A tyrosine sits on one strand of PqqD, a bacterial protein involved in making coenzyme PQQ, between a greasy groove and a methionine-rich patch. Our 89-residue minibinder is modelled across all three. Every structure and binding outcome here is computed, not measured.

Target: MNLELNTRIVRIADLMTTSVDKEIIIMNLAKNNYVALDDIGRRIWAILENPCRIDELCQQLSQEYKTDLAQVTADVLPFLNELQAEGLVCTADEV

Starting binder: RLNLGIKTLPAEELFRKLENHRDAFRHLMRQIVEAEGVELSEEEFERLVDEVLDELREEARRSREGKSPSEGAAIVFRIAREVIRRLLQ

Here is the predicted structure of the unmutated complex.
Amino acid sequence: MNLELNTRIVRIADLMTTSVDKEIIIMNLAKNNYVALDDIGRRIWAILENPCRIDELCQQLSQEYKTDLAQVTADVLPFLNELQAEGLVCTADEV
Amino acid sequence: RLNLGIKTLPAEELFRKLENHRDAFRHLMRQIVEAEGVELSEEEFERLVDEVLDELREEARRSREGKSPSEGAAIVFRIAREVIRRLLQ
């Protein structure tokens, strides 16, 4: 599970989602898990409705949240690795 | 530092969130019904919602008391499929 800045990330198909308050709950029957995302995690999920390169995602978030690109990248990469580990996203090669 | 994190929820906390937000639960149930490839009348669908919530409430009680292991997300799908089968008989 090695994600690089030039990697294109996409949501896994056929996940079930529902929104409660400020959170999105995402359920994956194949992995028998579910997660809740809020705040910036929910925003990242929304952006990933369309496949997106990690460097482009980080650049967008850096501008949107007025946060240094290096810091955004350091925060976002582990988050994307967690999403991939939960079976919620994959690289575009795997689609 | 960005506020980023994935929350994994205990089944009981997930159930409480869904029980308190019935429209969110309906949205989830419609996705399950669509995935199962069945058609339910509106009356049957509302019975599905009610019966699944009741069974999830009972399952959360058993899990809290140590009488049943948690099944994670699969418990919602299993219970929904069982109720759908009963409604279509």
């Amino acid at each position: 599970m090695n994600l690089e800045l030039n990697t294109r990330i996409v949501r896994i198909a056929d996940l079930m989602t529902t929104s409660v308050d400020k959170e999105i709950i995402i359920m994956n029957l194949a992995k028998n898990n579910y997660v809740a995302l809020d705040d910036i995690g929910r925003r990242i999920w929304a952006i990933l409705e369309n496949p997106c390169r990690i460097d482009e995602l980080c650049q967008q978030l850096s501008q949107e949240y007025k946060t240094d690109l290096a810091q955004v990248t350091a925060d976002v990469l582990p988050f994307l690795n967690e999403l991939q580990a939960e079976g919620l996203v994959c690289t575009a090669d795997e689609v | 530092r960005l506020n980023l994190g994935i929350k994994t929820l205990p089944a009981e906390e997930l159930f409480r969130k869904l029980e308190n937000h019935r429209d969110a639960f309906r949205h989830l149930m419609r996705q399950i019904v669509e995935a199962e490839g069945v058609e339910l009348s509106e009356e049957e669908f509302e019975r599905l919602v009610d019966e699944v919530l009741d069974e999830l409430r009972e399952e959360a009680r058993r899990s809290r008391e140590g009488k049943s292991p948690s099944e994670g997300a699969a418990i919602v799908f299993r219970i929904a499929r069982e109720v759908i089968r009963r409604l279509l008989q």

That tyrosine is the target's Y34. Each variant makes replacements in the parent, the best binder so far.

## Variant 1: G5E + A24Y

Swapping in G5E + A24Y is predicted to leave a far weaker binder, with no reliable pose. Binder G5 lies in a loop grazing target A36, L37 and F79, while helical A24 makes a backbone hydrogen bond to target T18. Either spot may lack room for a large side chain.

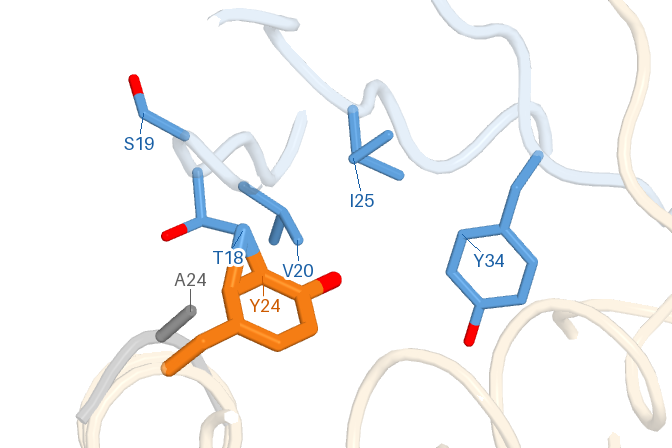
A24Y near target T18, V20 and Y34, with the old side chain gray, the new one orange and target residues blue. Throughout, dashed lines are the polar contacts of just the one model drawn; a bond that most other predictions lack is treated as absent in the text.

## Variant 2: L2F + Q31W

For L2F + Q31W, the modelled interface binds worse. In the binder's opening loop, phenylalanine adds target Y65 and V76 to leucine's contacts but loses a backbone hydrogen bond to D75. Tryptophan still lies against target M16, without glutamine's bond to the T17 backbone. Extra bulk may not repay the lost bonds.

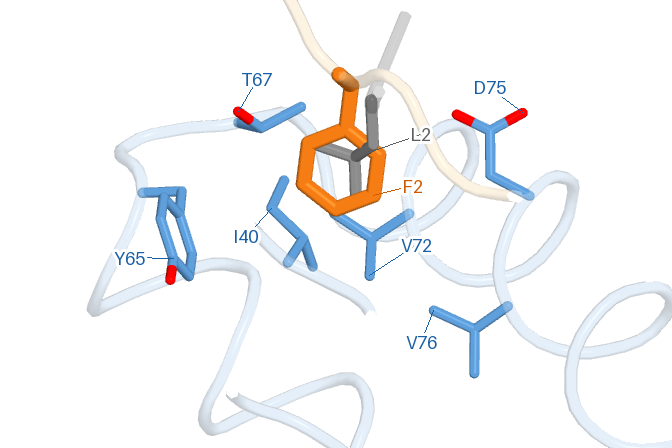
L2F among target I40, Y65, V72 and D75.

## Variant 3: H21F + A73L

H21F + A73L is predicted to bind far more weakly than the parent. Phenylalanine keeps the binder's loop against target V20 and D21 but cannot hydrogen-bond to D21. In the fourth helix, leucine reaches target M27 while giving up N33 and a backbone bond to N32, suggesting a poor fit in tight quarters.

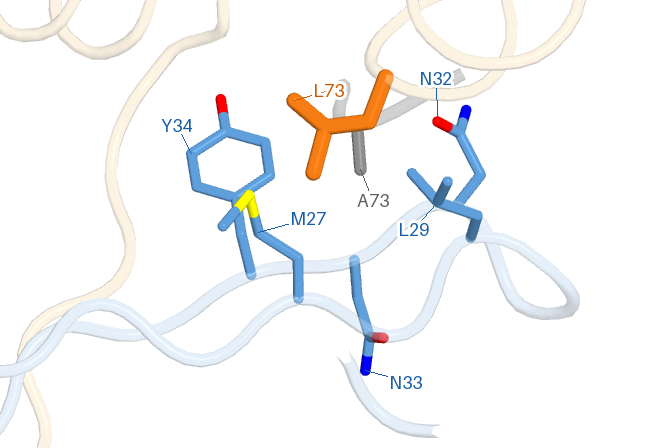
A73L beside target M27, N32, N33 and Y34.

## Variant 4: L4M + H21N

L4M + H21N yields a binder expected to grip about as firmly as the parent. In the groove, methionine loses target I44 and V76, while backbone bonds form to target G41 and, from binder G5, to D38. Asparagine only brushes target V20 and D21. Gains may offset losses, or histidine's bond to D21 may matter little.

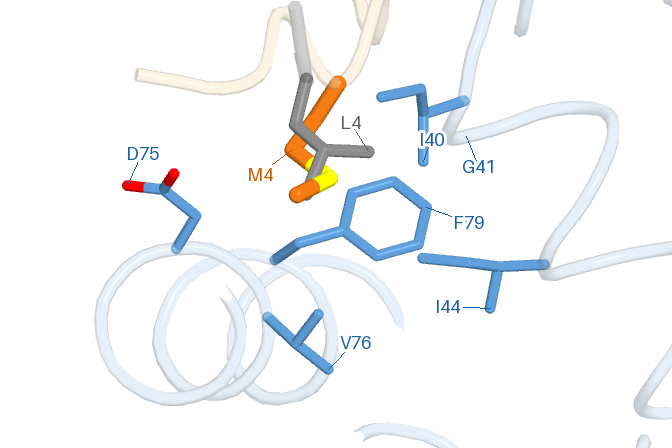
L4M among target I40, G41, D75 and F79.

## Variant 5: H21W

The H21W interaction loses predicted strength. Tryptophan rests on target V20 and D21 without histidine's hydrogen bond. Since the asparagine variant also lacks that bond and holds level, a bulky, greasy ring beside an acid may be the greater problem.

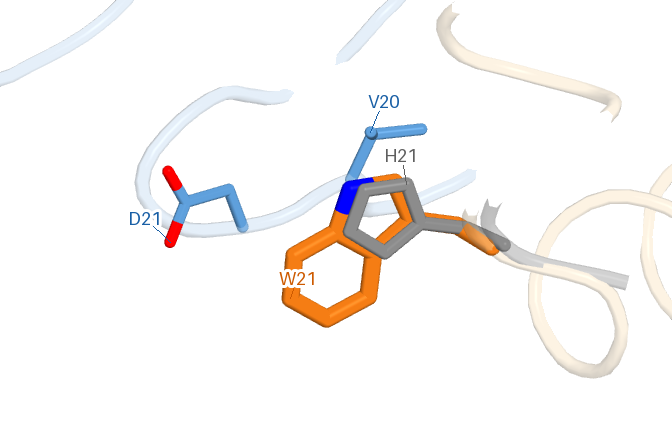
H21W next to target V20 and D21.

## Variant 6: H21F + A35Q

Swapping in H21F + A35Q leaves a weaker binder in the model. Glutamine extends from the second helix to lie on target M16, which alanine only skims. Phenylalanine again drops the bond to target D21, consistent with greasy rings suiting this spot poorly, though A35Q could share the blame.

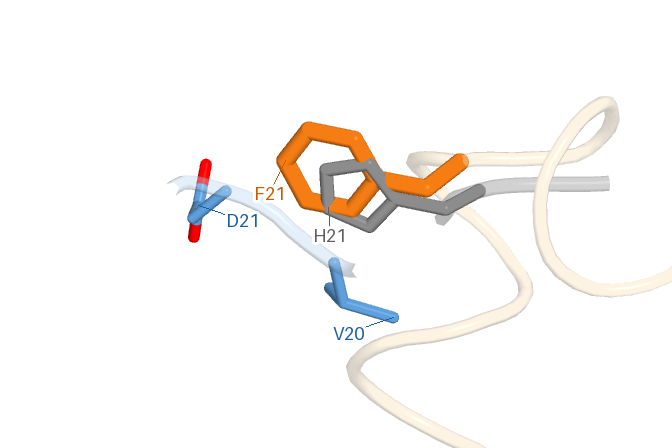
H21F next to target V20 and D21.

## Variant 7: K7Q

For K7Q, the interface is predicted to bind about the same. Glutamine gives up lysine's salt bridge to target E23 and its packing on A36, but preserves the backbone-to-backbone bond with A36. That pairing may matter more than the charge.

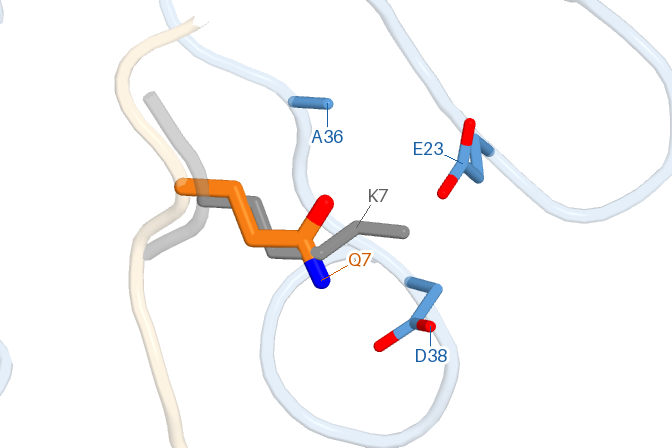
K7Q near target E23, A36 and D38.

## Variant 8: P69A

P69A binds tighter than the parent in the prediction and is carried forward. Proline, in the binder's fourth helix, has no lasting target contact, whereas alanine nestles against target Y34. Binder L28 also picks up target T18, while L9 leaves A36. Removing the rigid ring may let the helix settle closer.

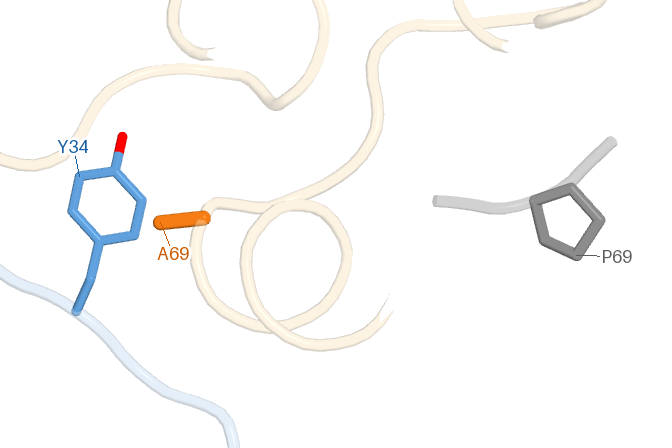
P69A beside target Y34, with the old binder laid onto the new pose.

## Variant 9: N3H + K17E

N3H + K17E yields a binder predicted to grip less firmly. Binder position 3 merely grazes target I40 either way. In the first helix, K17 lies on target V20 and forms a salt bridge with E23; glutamate loses both and puts negative charge near D21. Repulsion is the likely cost.

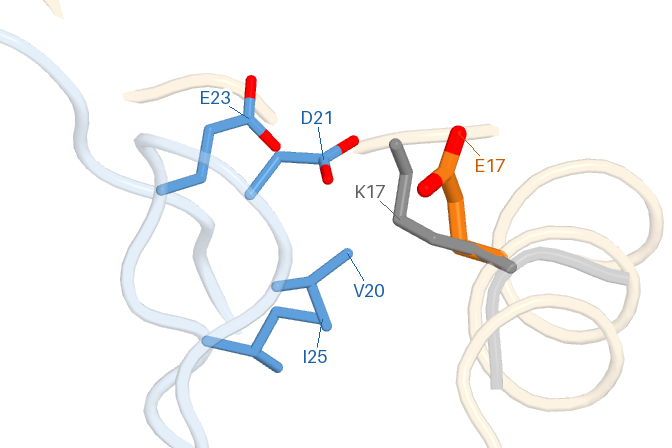
K17E near target V20, D21 and E23.

## Variant 10: T8R + V76I

The T8R + V76I interaction gains predicted strength, and this becomes the parent. Threonine hardly meets target Y34, while the long, positive arginine reaches from the loop to a salt bridge with target E86. The binder's new I76 only brushes target M27, and its N3 regains a hydrogen bond to D39. The salt bridge is a plausible cause, but neither replacement is tested alone.

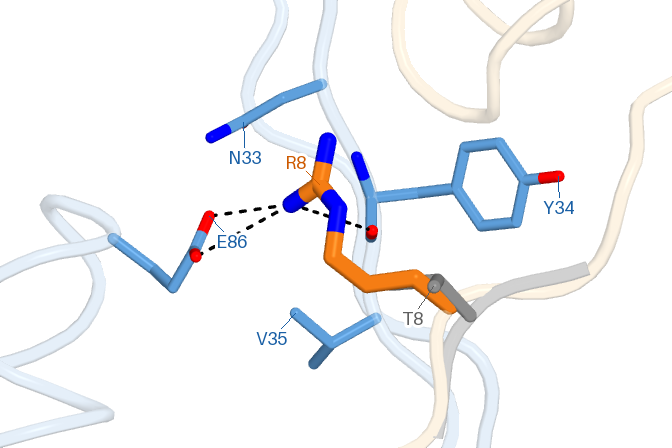
T8R near target Y34 and E86.

## Variant 11: N3R + L28R

Swapping in N3R + L28R gives a far weaker predicted binder that finds no dependable pose. The parent's N3 hydrogen-bonds to target D39, and its helical L28 sits on T18 and M27. Burying a charge against methionine could be costly, although N3R may contribute too.

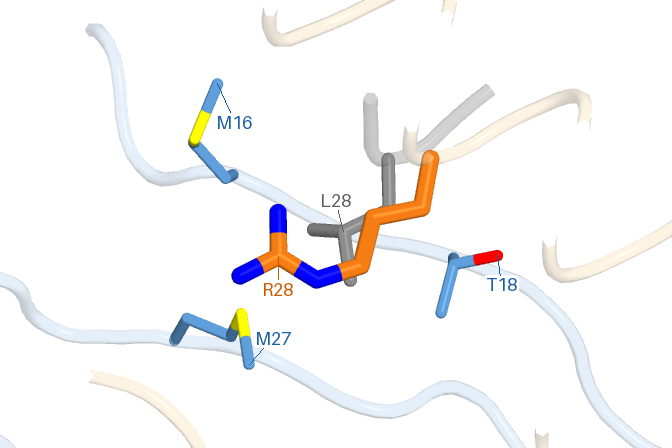
L28R by target M16, T18 and M27.

## Variant 12: R1N + L9P

For R1N + L9P, the computed interface binds better, and both replacements stay. Binder position 1 remains at the fringe of target Q71 and D75. Proline keeps leucine's backbone bond to target Y34 and adds packing on Y34 and A36. Binder P10 and S70 gain bonds to Y34 and N32, though N3 lets go of D39. Proline may stiffen the loop in a helpful shape.

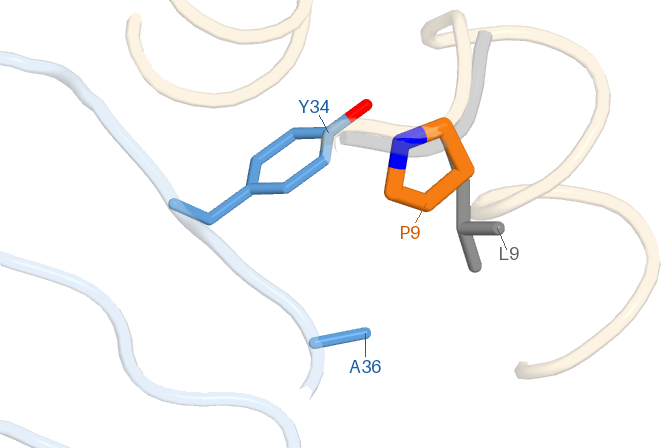
L9P against target Y34 and A36.

## Variant 13: L2A + A73D

L2A + A73D is expected to bind more weakly than the parent. Alanine abandons leucine's hold on target I40, T67, V72 and D75. Aspartate gains a bond to the target's N33 backbone, but binder A69 slips off Y34. Both an emptied groove and a crowded charge could hurt.

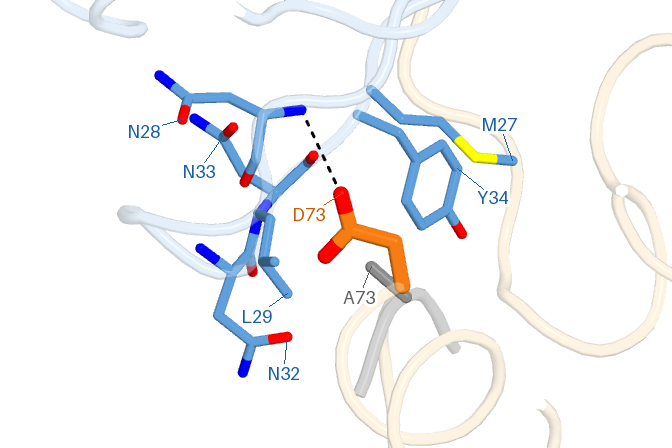
D73, from A73D, beside target N32, N33 and Y34.

## Variant 14: K7I + Q31D

K7I + Q31D yields a binder with a looser predicted grip. Isoleucine keeps the backbone pairing with target A36 but forfeits salt bridges to E23 and D38. Aspartate stays on target M16 without glutamine's bond to the T17 backbone. Because K7Q was tolerated in an earlier parent, suspicion falls on Q31D or on a greasy side chain between acids.

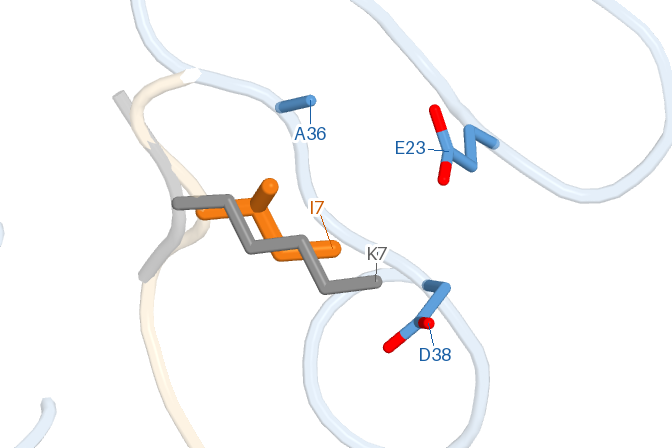
K7I near target E23, A36 and D38.

## Variant 15: L2A + P9F

The L2A + P9F interaction loses strength in the model. Alanine again vacates the groove. Phenylalanine keeps proline's contacts with target Y34 and A36, but binder P10 and A11 lose their backbone bonds to Y34, hinting at a disturbed loop.

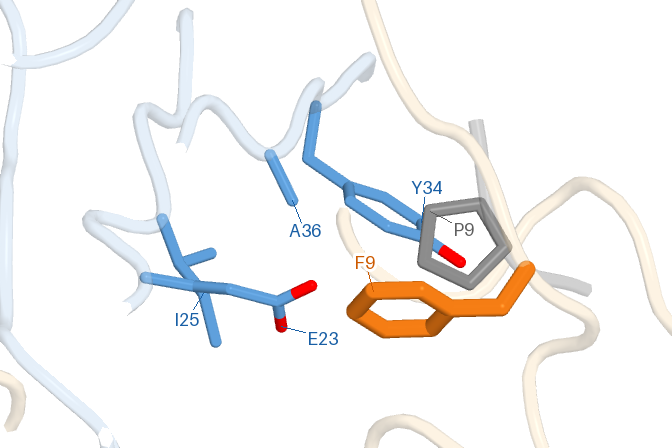
P9F near target I25, Y34 and A36.

## Variant 16: L4I

Swapping in L4I leaves an about equally good predicted binder, so leucine stays. Isoleucine touches the same target residues, I40, I44, D75, V76 and F79. This pocket seems to accept greasy side chains of similar size.

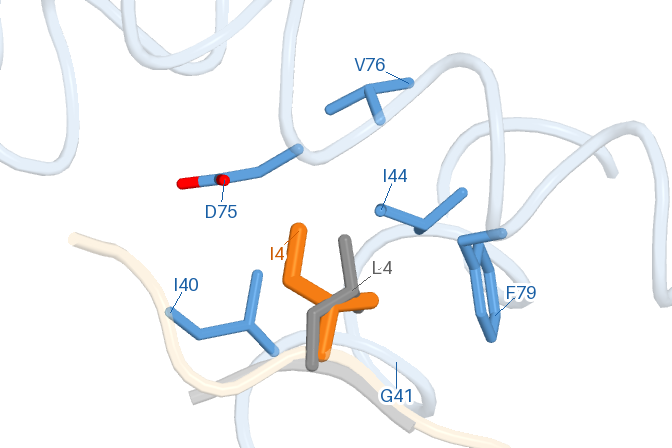
L4I among target I40, I44, V76 and F79.

## What the target wants

The best design is variant 12, which carries R1N + T8R + L9P + P69A + V76I and is predicted to bind far better than the start, with a confidently modelled interface.

Final binder: NLNLGIKRPPAEELFRKLENHRDAFRHLMRQIVEAEGVELSEEEFERLVDEVLDELREEARRSREGKSASEGAAIIFRIAREVIRRLLQ

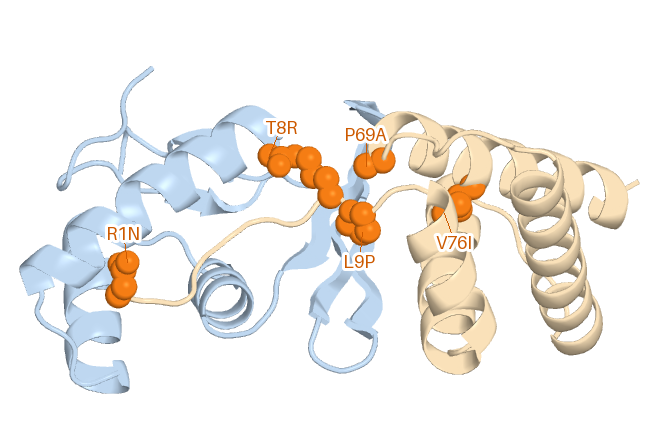
The final complex, with the target pale blue, the binder pale orange and side chains that differ from the start as orange spheres.

The predictions favor medium-sized greasy side chains at binder positions 2, 4 and 6, filling the groove lined by target I40, V72 and F79. Around target Y34, they favor proline at 9, backbone bonds from the adjoining loop, and small alanines at 69 and 73. Binder L28, I32 and F77 cover the target's M16 and M27 patch, with Q31 bonding to the T17 backbone. Positive charge suits binder positions 8 and 17, facing target E82, E86 and E23, while position 7 also accepts glutamine.

The predictions argue against greasy rings at binder position 21, an acid at 17, charge at 28, shrinking L2, and enlarging G5, A24 or A73. Most of these warnings come from paired replacements, so each is an inference.